Editing a minibinder against the phosphocarrier protein NPr

Target, NPr from Alphaproteobacteria: MTDTVTRQIEIVNEKGLHARAAAKLVEVVEGFDAQAEVSQDGQTTGADSIMGLLMLAASRGTTIDVRAWGPDAEALADAVSALVADRFGEDM

Starting binder: GKEEMKKIFDAAIDIYKDDVDIAYDMIREYIKENVEEEDKERFLFALDAAKEYFEELEEDGEFKSKEDRVKEFEKFVNDIIKYLLQ

Modelled complex:
Amino acid sequence: MTDTVTRQIEIVNEKGLHARAAAKLVEVVEGFDAQAEVSQDGQTTGADSIMGLLMLAASRGTTIDVRAWGPDAEALADAVSALVADRFGEDM
Amino acid sequence: GKEEMKKIFDAAIDIYKDDVDIAYDMIREYIKENVEEEDKERFLFALDAAKEYFEELEEDGEFKSKEDRVKEFEKFVNDIIKYLLQ
């Protein structure tokens, strides 16, 4: 049985999932022994792809779905949730 | 095809240290000619956003060296290739 961890995460920073935010998300994902995919509006990309994340064009107020798997999947999902809630480290 | 794309993008990587704008222009022209119309505008916007981000990193002194900057660009280009081959 394949188990995955899923999260629905609202984008809350003013600029949304722009280049700096995408780069930080990739950095977080690379720090775990796990993999993840991010989805919005029927589009899915690996969470380790800056270009894929940028192509989602996730803006403030929208929701992304994160699906993670692997040994550290829950820790990865928690870290991504925390990063987004922290506005990717941005003031706005 | 795949071989033509890789040749163009490898050439862009080789030129990047000497001319950032030409390197990005090579990738941009490939996208204009090869990406489906429905995705093309978003892809070009994303490419320009990434270029701007790399410029900010350089201005802020975030790259350890010119060689490291080129390596990060190469990593980004390989990400683009991976995305396009999906």

All structures and binding changes described here came from computation, not from observation in the laboratory.

Design 1. The starting binder, the first template, received p.Phe43Trp + p.Glu56Trp + p.Lys82His. Its Phe43 had rested against target Met51 and Met55, while Glu56 and Lys82 had formed salt bridges with target Arg20 and Asp48, respectively. Predicted affinity was much lower, and the edits were dropped. No reliable binding pose emerged. Lost charge pairing or the bulk of tryptophan could have been responsible, but the effects could not be separated.

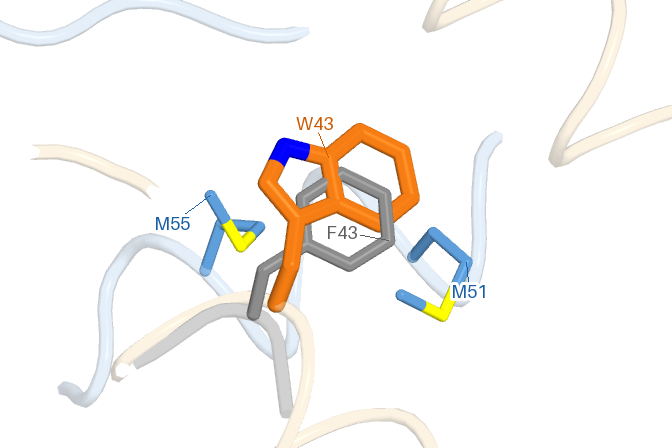
The p.Phe43Trp edit beside target Met51 and Met55, with the old side chain gray, the new one orange and target residues blue. Only one of the repeated predictions is pictured each time, with dashes for its possible hydrogen bonds; some don't hold up in repeat predictions, and the text doesn't count them.

Design 2. The edit p.Arg42Tyr replaced a helix 3 arginine that lay against target Met55 and hydrogen-bonded to its backbone. The result was a large predicted loss, so Arg42 stayed. The variant could not be placed on the target with confidence. A rigid ring may have fitted poorly where a flexible chain had followed the surface.

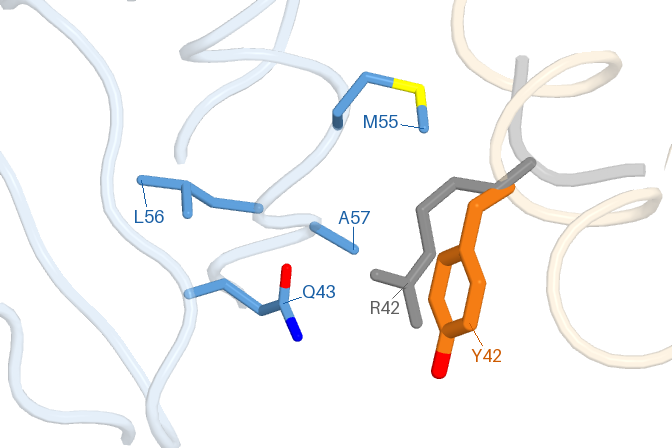
The p.Arg42Tyr edit with target Gln43, Met55, Leu56 and Ala57.

Design 3. Next came p.Ala46Phe + p.Asp79Glu. Binder Ala46, in helix 3, had nestled against target Met51 and Leu54. Asp79, in helix 4, had hydrogen-bonded to target Ser49 and the backbone of Ile50 and Met51. The pair was expected to hurt badly and was discarded. Without a dependable pose, the cause remained open: phenylalanine may have crowded a tight spot, or the longer glutamate may have overshot its partners.

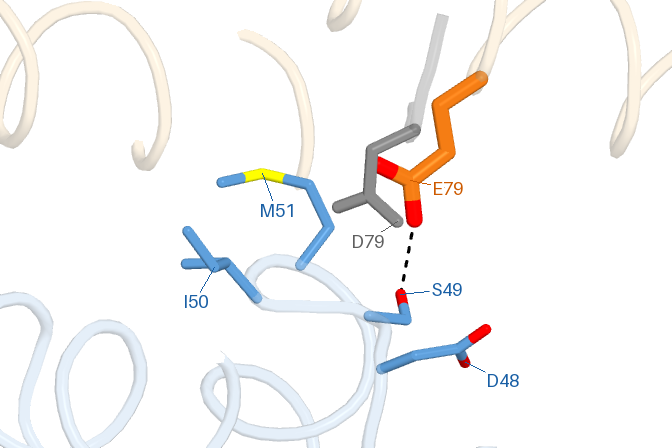
The p.Asp79Glu edit with target Asp48, Ser49, Ile50 and Met51.

Design 4. In helix 4, p.Tyr83Gln exchanged a ring that had covered target Met51, Gly52 and Met55. Predicted affinity was higher, and this design became the template. Gln83 still touched both methionines and added a hydrogen bond to target Ser49. Elsewhere, binder Ala49 settled against target Leu54, while Arg42 lost its backbone hydrogen bond. A slimmer side chain with an amide tip probably suited this border between polar and hydrophobic surface.

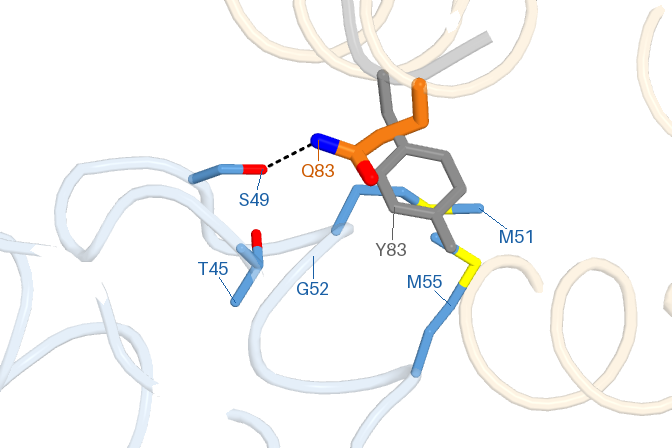
The p.Tyr83Gln edit with target Thr45, Ser49, Met51, Gly52 and Met55.

Design 5. The edits p.Asp19Ser + p.Lys66Glu altered a loop residue and a helix 4 residue, neither in steady contact with the target. A predicted gain followed, and both joined the template. The new side chains also stayed clear of the target, so contacts did not explain the result, and neither edit could be credited alone.

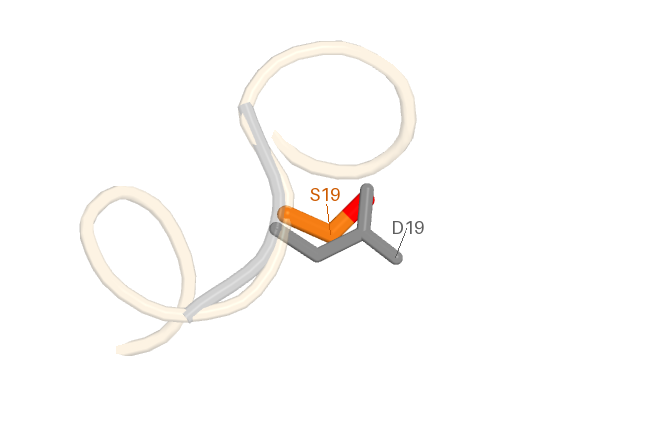
The p.Asp19Ser edit, with no target residue near enough to draw.

Design 6. With p.Ile80Ala, a helix 4 side chain that leaned on target Met51 was shortened. Predicted affinity fell sharply, and the template kept Ile80. Alanine still reached Met51, but a lone methyl group presumably buried less of it and gave less support to nearby binder residues. A contact could evidently persist while losing much of its value.

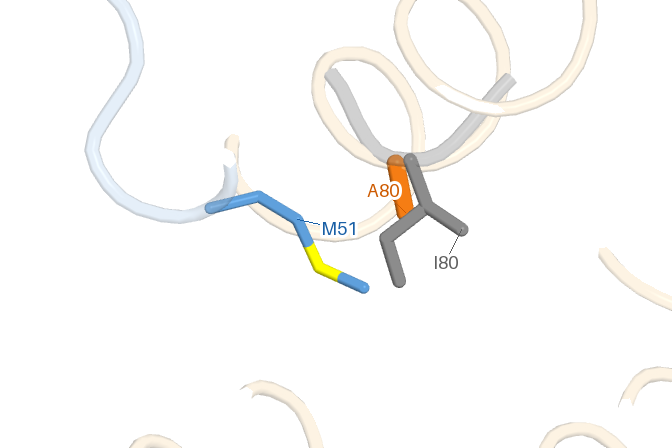
The p.Ile80Ala edit beside target Met51.

Design 7. This design combined p.Ala11Asn + p.Phe45Tyr + p.Phe76Leu. Binder Ala11, in helix 1, had no lasting target contact, Phe45 in helix 3 grazed target Leu54, and Phe76 in helix 4 pressed on target Met51. The combination was expected to help and became the new template. Asn11 remained off the interface, Tyr45 brushed target Leu54 and Ala57, and Leu76 kept the Met51 contact. Leucine may have fitted the methionine more comfortably, but no edit was tested alone.

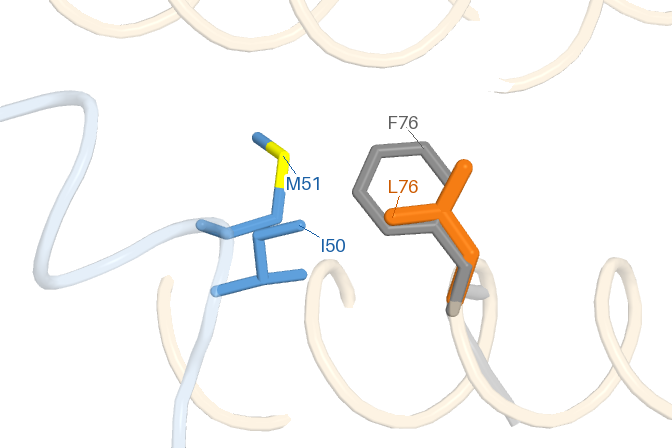
The p.Phe76Leu edit with target Ile50 and Met51.

Design 8. The edit p.Ala46Gly removed the binder methyl group that sat against target Met51 and Leu54. It brought a large predicted loss and was not kept. Gly46 only skimmed target Met51, Leu54 and Met55. Binder Leu76 lost Met51, Gln83 shifted from Met55 to Met51, and Arg42 and Tyr45 picked up target Gln43 and Ala57, respectively. Glycine probably left a gap in the hydrophobic center, and it also tends to destabilize helices.

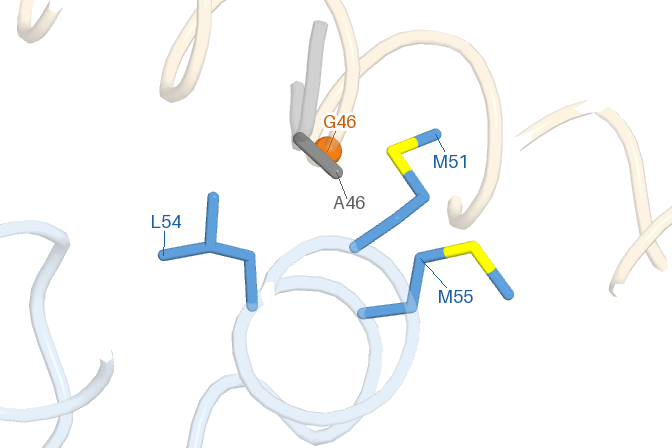
The p.Ala46Gly edit with target Met51, Leu54 and Met55.

Design 9. The same glycine appeared in p.Ile8Thr + p.Ala46Gly + p.Ala49Glu. Binder Ile8, in helix 1, had no steady target partner, Ala46 touched target Met51 and Leu54, and Ala49 touched Leu54. Predicted affinity was lower, and the template was unchanged. Thr8 stayed away from the target, Gly46 made only faint contact, and Glu49 still lay on Leu54. Given design 8, glycine was the likeliest cause, although the contacts did not show why this loss was milder.

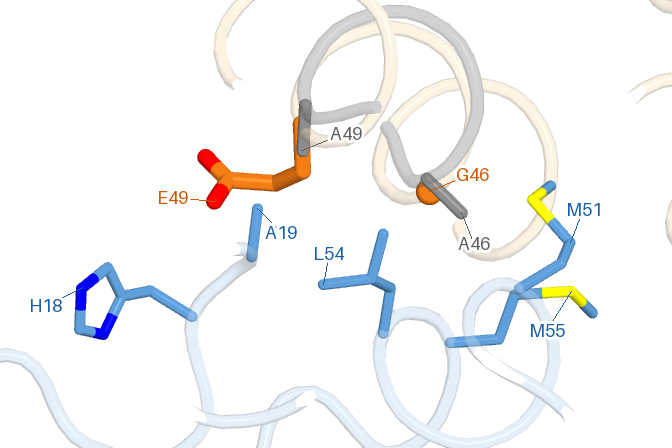
The p.Ala46Gly and p.Ala49Glu edits with target His18, Ala19, Met51, Leu54 and Met55.

Design 10. In helix 3, p.Ala50Leu enlarged a residue that had only just reached target Leu54. The edit was expected to hurt, so it was set aside. Leu50 packed against target Ile50, Met51 and Leu54. Binder Phe43 and Gln83 gained contact with Met51, but Leu76 and Asp79 stopped packing against it. The added bulk seemed to have disturbed an existing fit rather than filled an empty pocket.

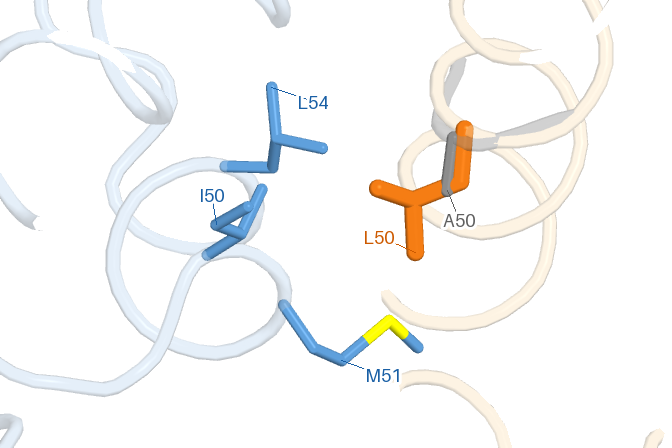
The binder's p.Ala50Leu edit with target Ile50, Met51 and Leu54.

Design 11. The pair p.Ala49Ile + p.Leu76Tyr changed binder residues resting on target Leu54 and Met51, respectively. Predicted affinity was far lower, and neither edit was retained. Both new residues kept those partners, and binder Phe43 and Gln83 gained Met51, while Asp79 no longer packed on it. Branched isoleucine may have sat awkwardly in the helix, or tyrosine's ring and hydroxyl may have crowded the methionine. The blame could not be assigned.

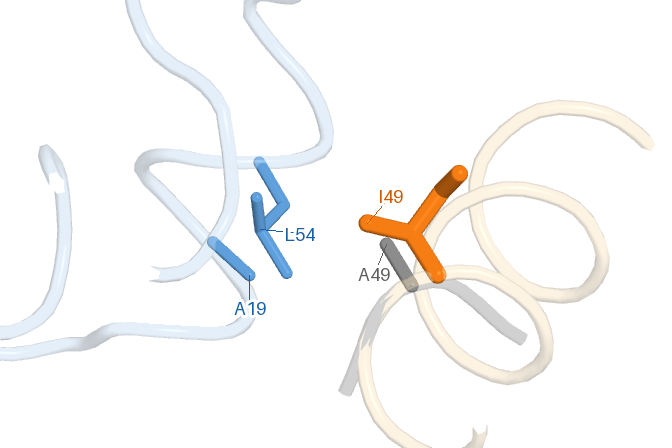
The p.Ala49Ile edit with target Ala19 and Leu54.

Design 12. The edit p.Lys7Arg swapped a helix 1 residue that had no stable contact with the target. Predicted affinity was essentially unchanged, and the template kept lysine. Arginine found no target partner either, as might be expected of a charge-preserving exchange outside the interface.

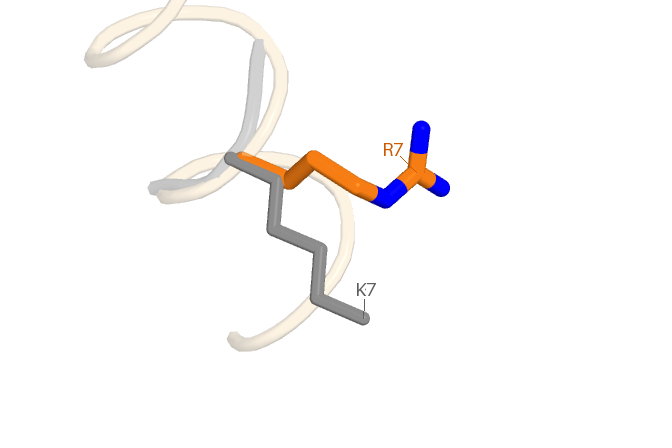
The p.Lys7Arg edit, with no target residue within drawing range.

Design 13. Here the edits were p.Leu47Phe + p.Tyr53Lys + p.Gln83Glu. Binder Leu47 had lightly touched target Met51, and Tyr53, also in helix 3, had spread across target Ala19, Arg20, Ala23 and Ile50. Gln83 had hydrogen-bonded to target Ser49 and contacted Met55. A large predicted loss ruled the set out. No trustworthy pose was obtained. Lysine would have replaced a broad ring with a positive charge near target Arg20, though the larger Phe47 or charged Glu83 could also have been responsible.

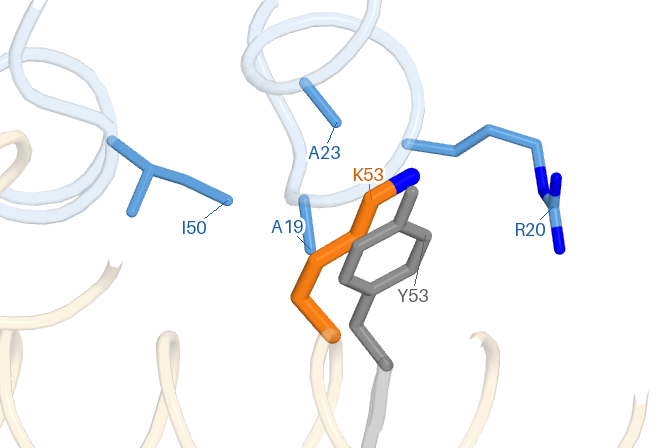
The p.Tyr53Lys edit, overlaid on the template's pose, with target Ala19, Arg20, Ala23 and Ile50.

Design 14. In helix 4, p.Val77Ala trimmed a residue with no persistent target contact. Neither a gain nor a loss was predicted, and Val77 remained. Ala77 likewise stayed off the target. The contrast with design 6 suggested that the cost of shortening a side chain depended on whether it faced the interface.

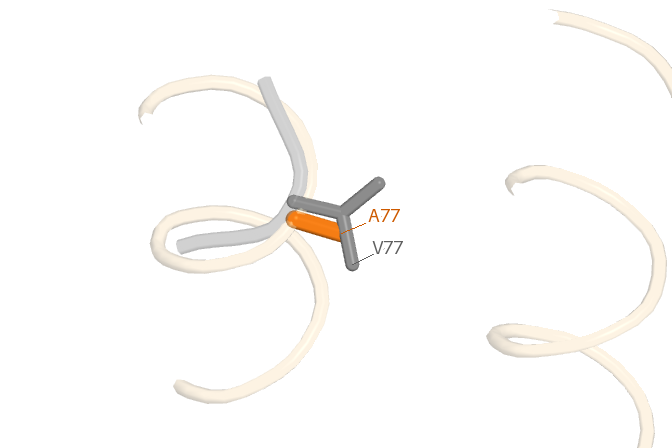
The p.Val77Ala edit, with no target residue close enough to show.

Design 15. The edit p.Ala49Glu was tried alone, at the binder position resting on target Leu54. Predicted affinity stayed about level, so the edit was not adopted. Glu49 maintained the contact, perhaps using its methylene groups while its charge remained exposed to water. This supported the view that glycine had driven the loss in design 9.

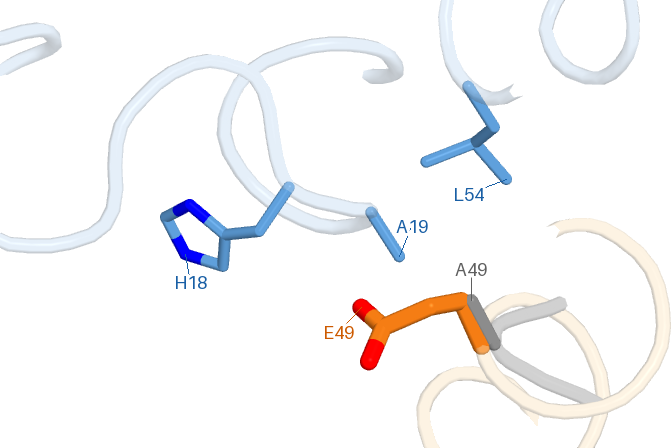
The p.Ala49Glu edit with target His18, Ala19 and Leu54.

Design 16. With p.Asp18Thr, helix 1 gave up a negative charge that had no regular partner on the target. The edit was expected to make little difference and was not carried forward. Thr18 made no steady target contact either, which probably accounted for the neutral result.

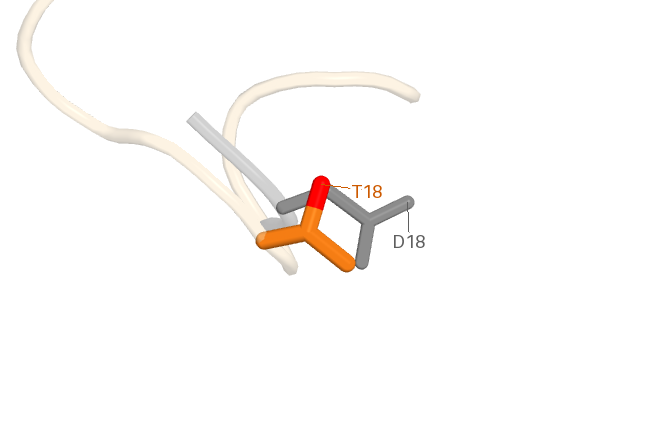
The p.Asp18Thr edit, with no target residue nearby to draw.

Design 17. The edit p.Glu56Ala removed the helix 3 carboxylate that formed a salt bridge with target Arg20. Predicted affinity dropped steeply, and Glu56 was kept. Ala56 had no steady contact with the target. Because alanine favors helices and adds no bulk, the missing charge pair was the likely cause, and its loss may also have contributed in design 1.

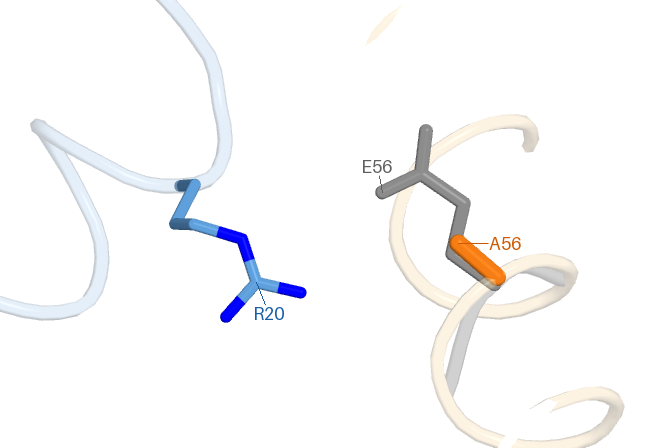
The p.Glu56Ala edit beside target Arg20.

The best binder overall was design 7, carrying p.Ala11Asn + p.Asp19Ser + p.Phe45Tyr + p.Lys66Glu + p.Phe76Leu + p.Tyr83Gln. Its predicted affinity was far higher than that of the starting binder, and its interface was modelled with confidence.

Final binder: GKEEMKKIFDNAIDIYKDSVDIAYDMIREYIKENVEEEDKERFLYALDAAKEYFEELEEDGEFKSEEDRVKEFEKLVNDIIKQLLQ

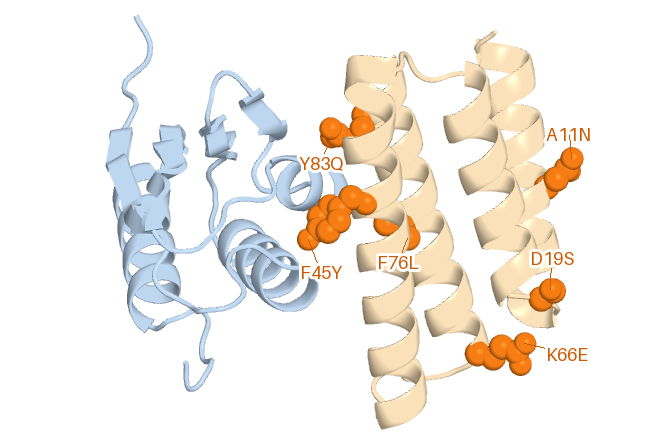
The whole final complex, with the target pale blue, the binder pale orange and side chains that differ from the start shown as orange spheres.

The predictions favored a close hydrophobic fit from binder helices 3 and 4 around target Met51, Leu54 and Met55. That meant alanine at binder positions 46 and 50, and a substantial nonpolar side chain at 80. Leu76 on target Met51, and Phe43 and a flexible Arg42 on target Met55, completed the patch, while binder position 49 accepted alanine or glutamate.

Around this center, the predictions favored a negative charge at binder position 56 for target Arg20, and a neutral amide at 83 for target Ser49. The best design also retained the Tyr53 ring over target Ala19, Arg20, Ala23 and Ile50, and the short Asp79 carboxylate at target Ser49 and the adjoining backbone, although neither was edited in isolation. The changes to avoid, by these predictions, were shrinking binder residue 46 or 80, adding bulk at 50, placing an aromatic ring at 42 and removing the charge at 56.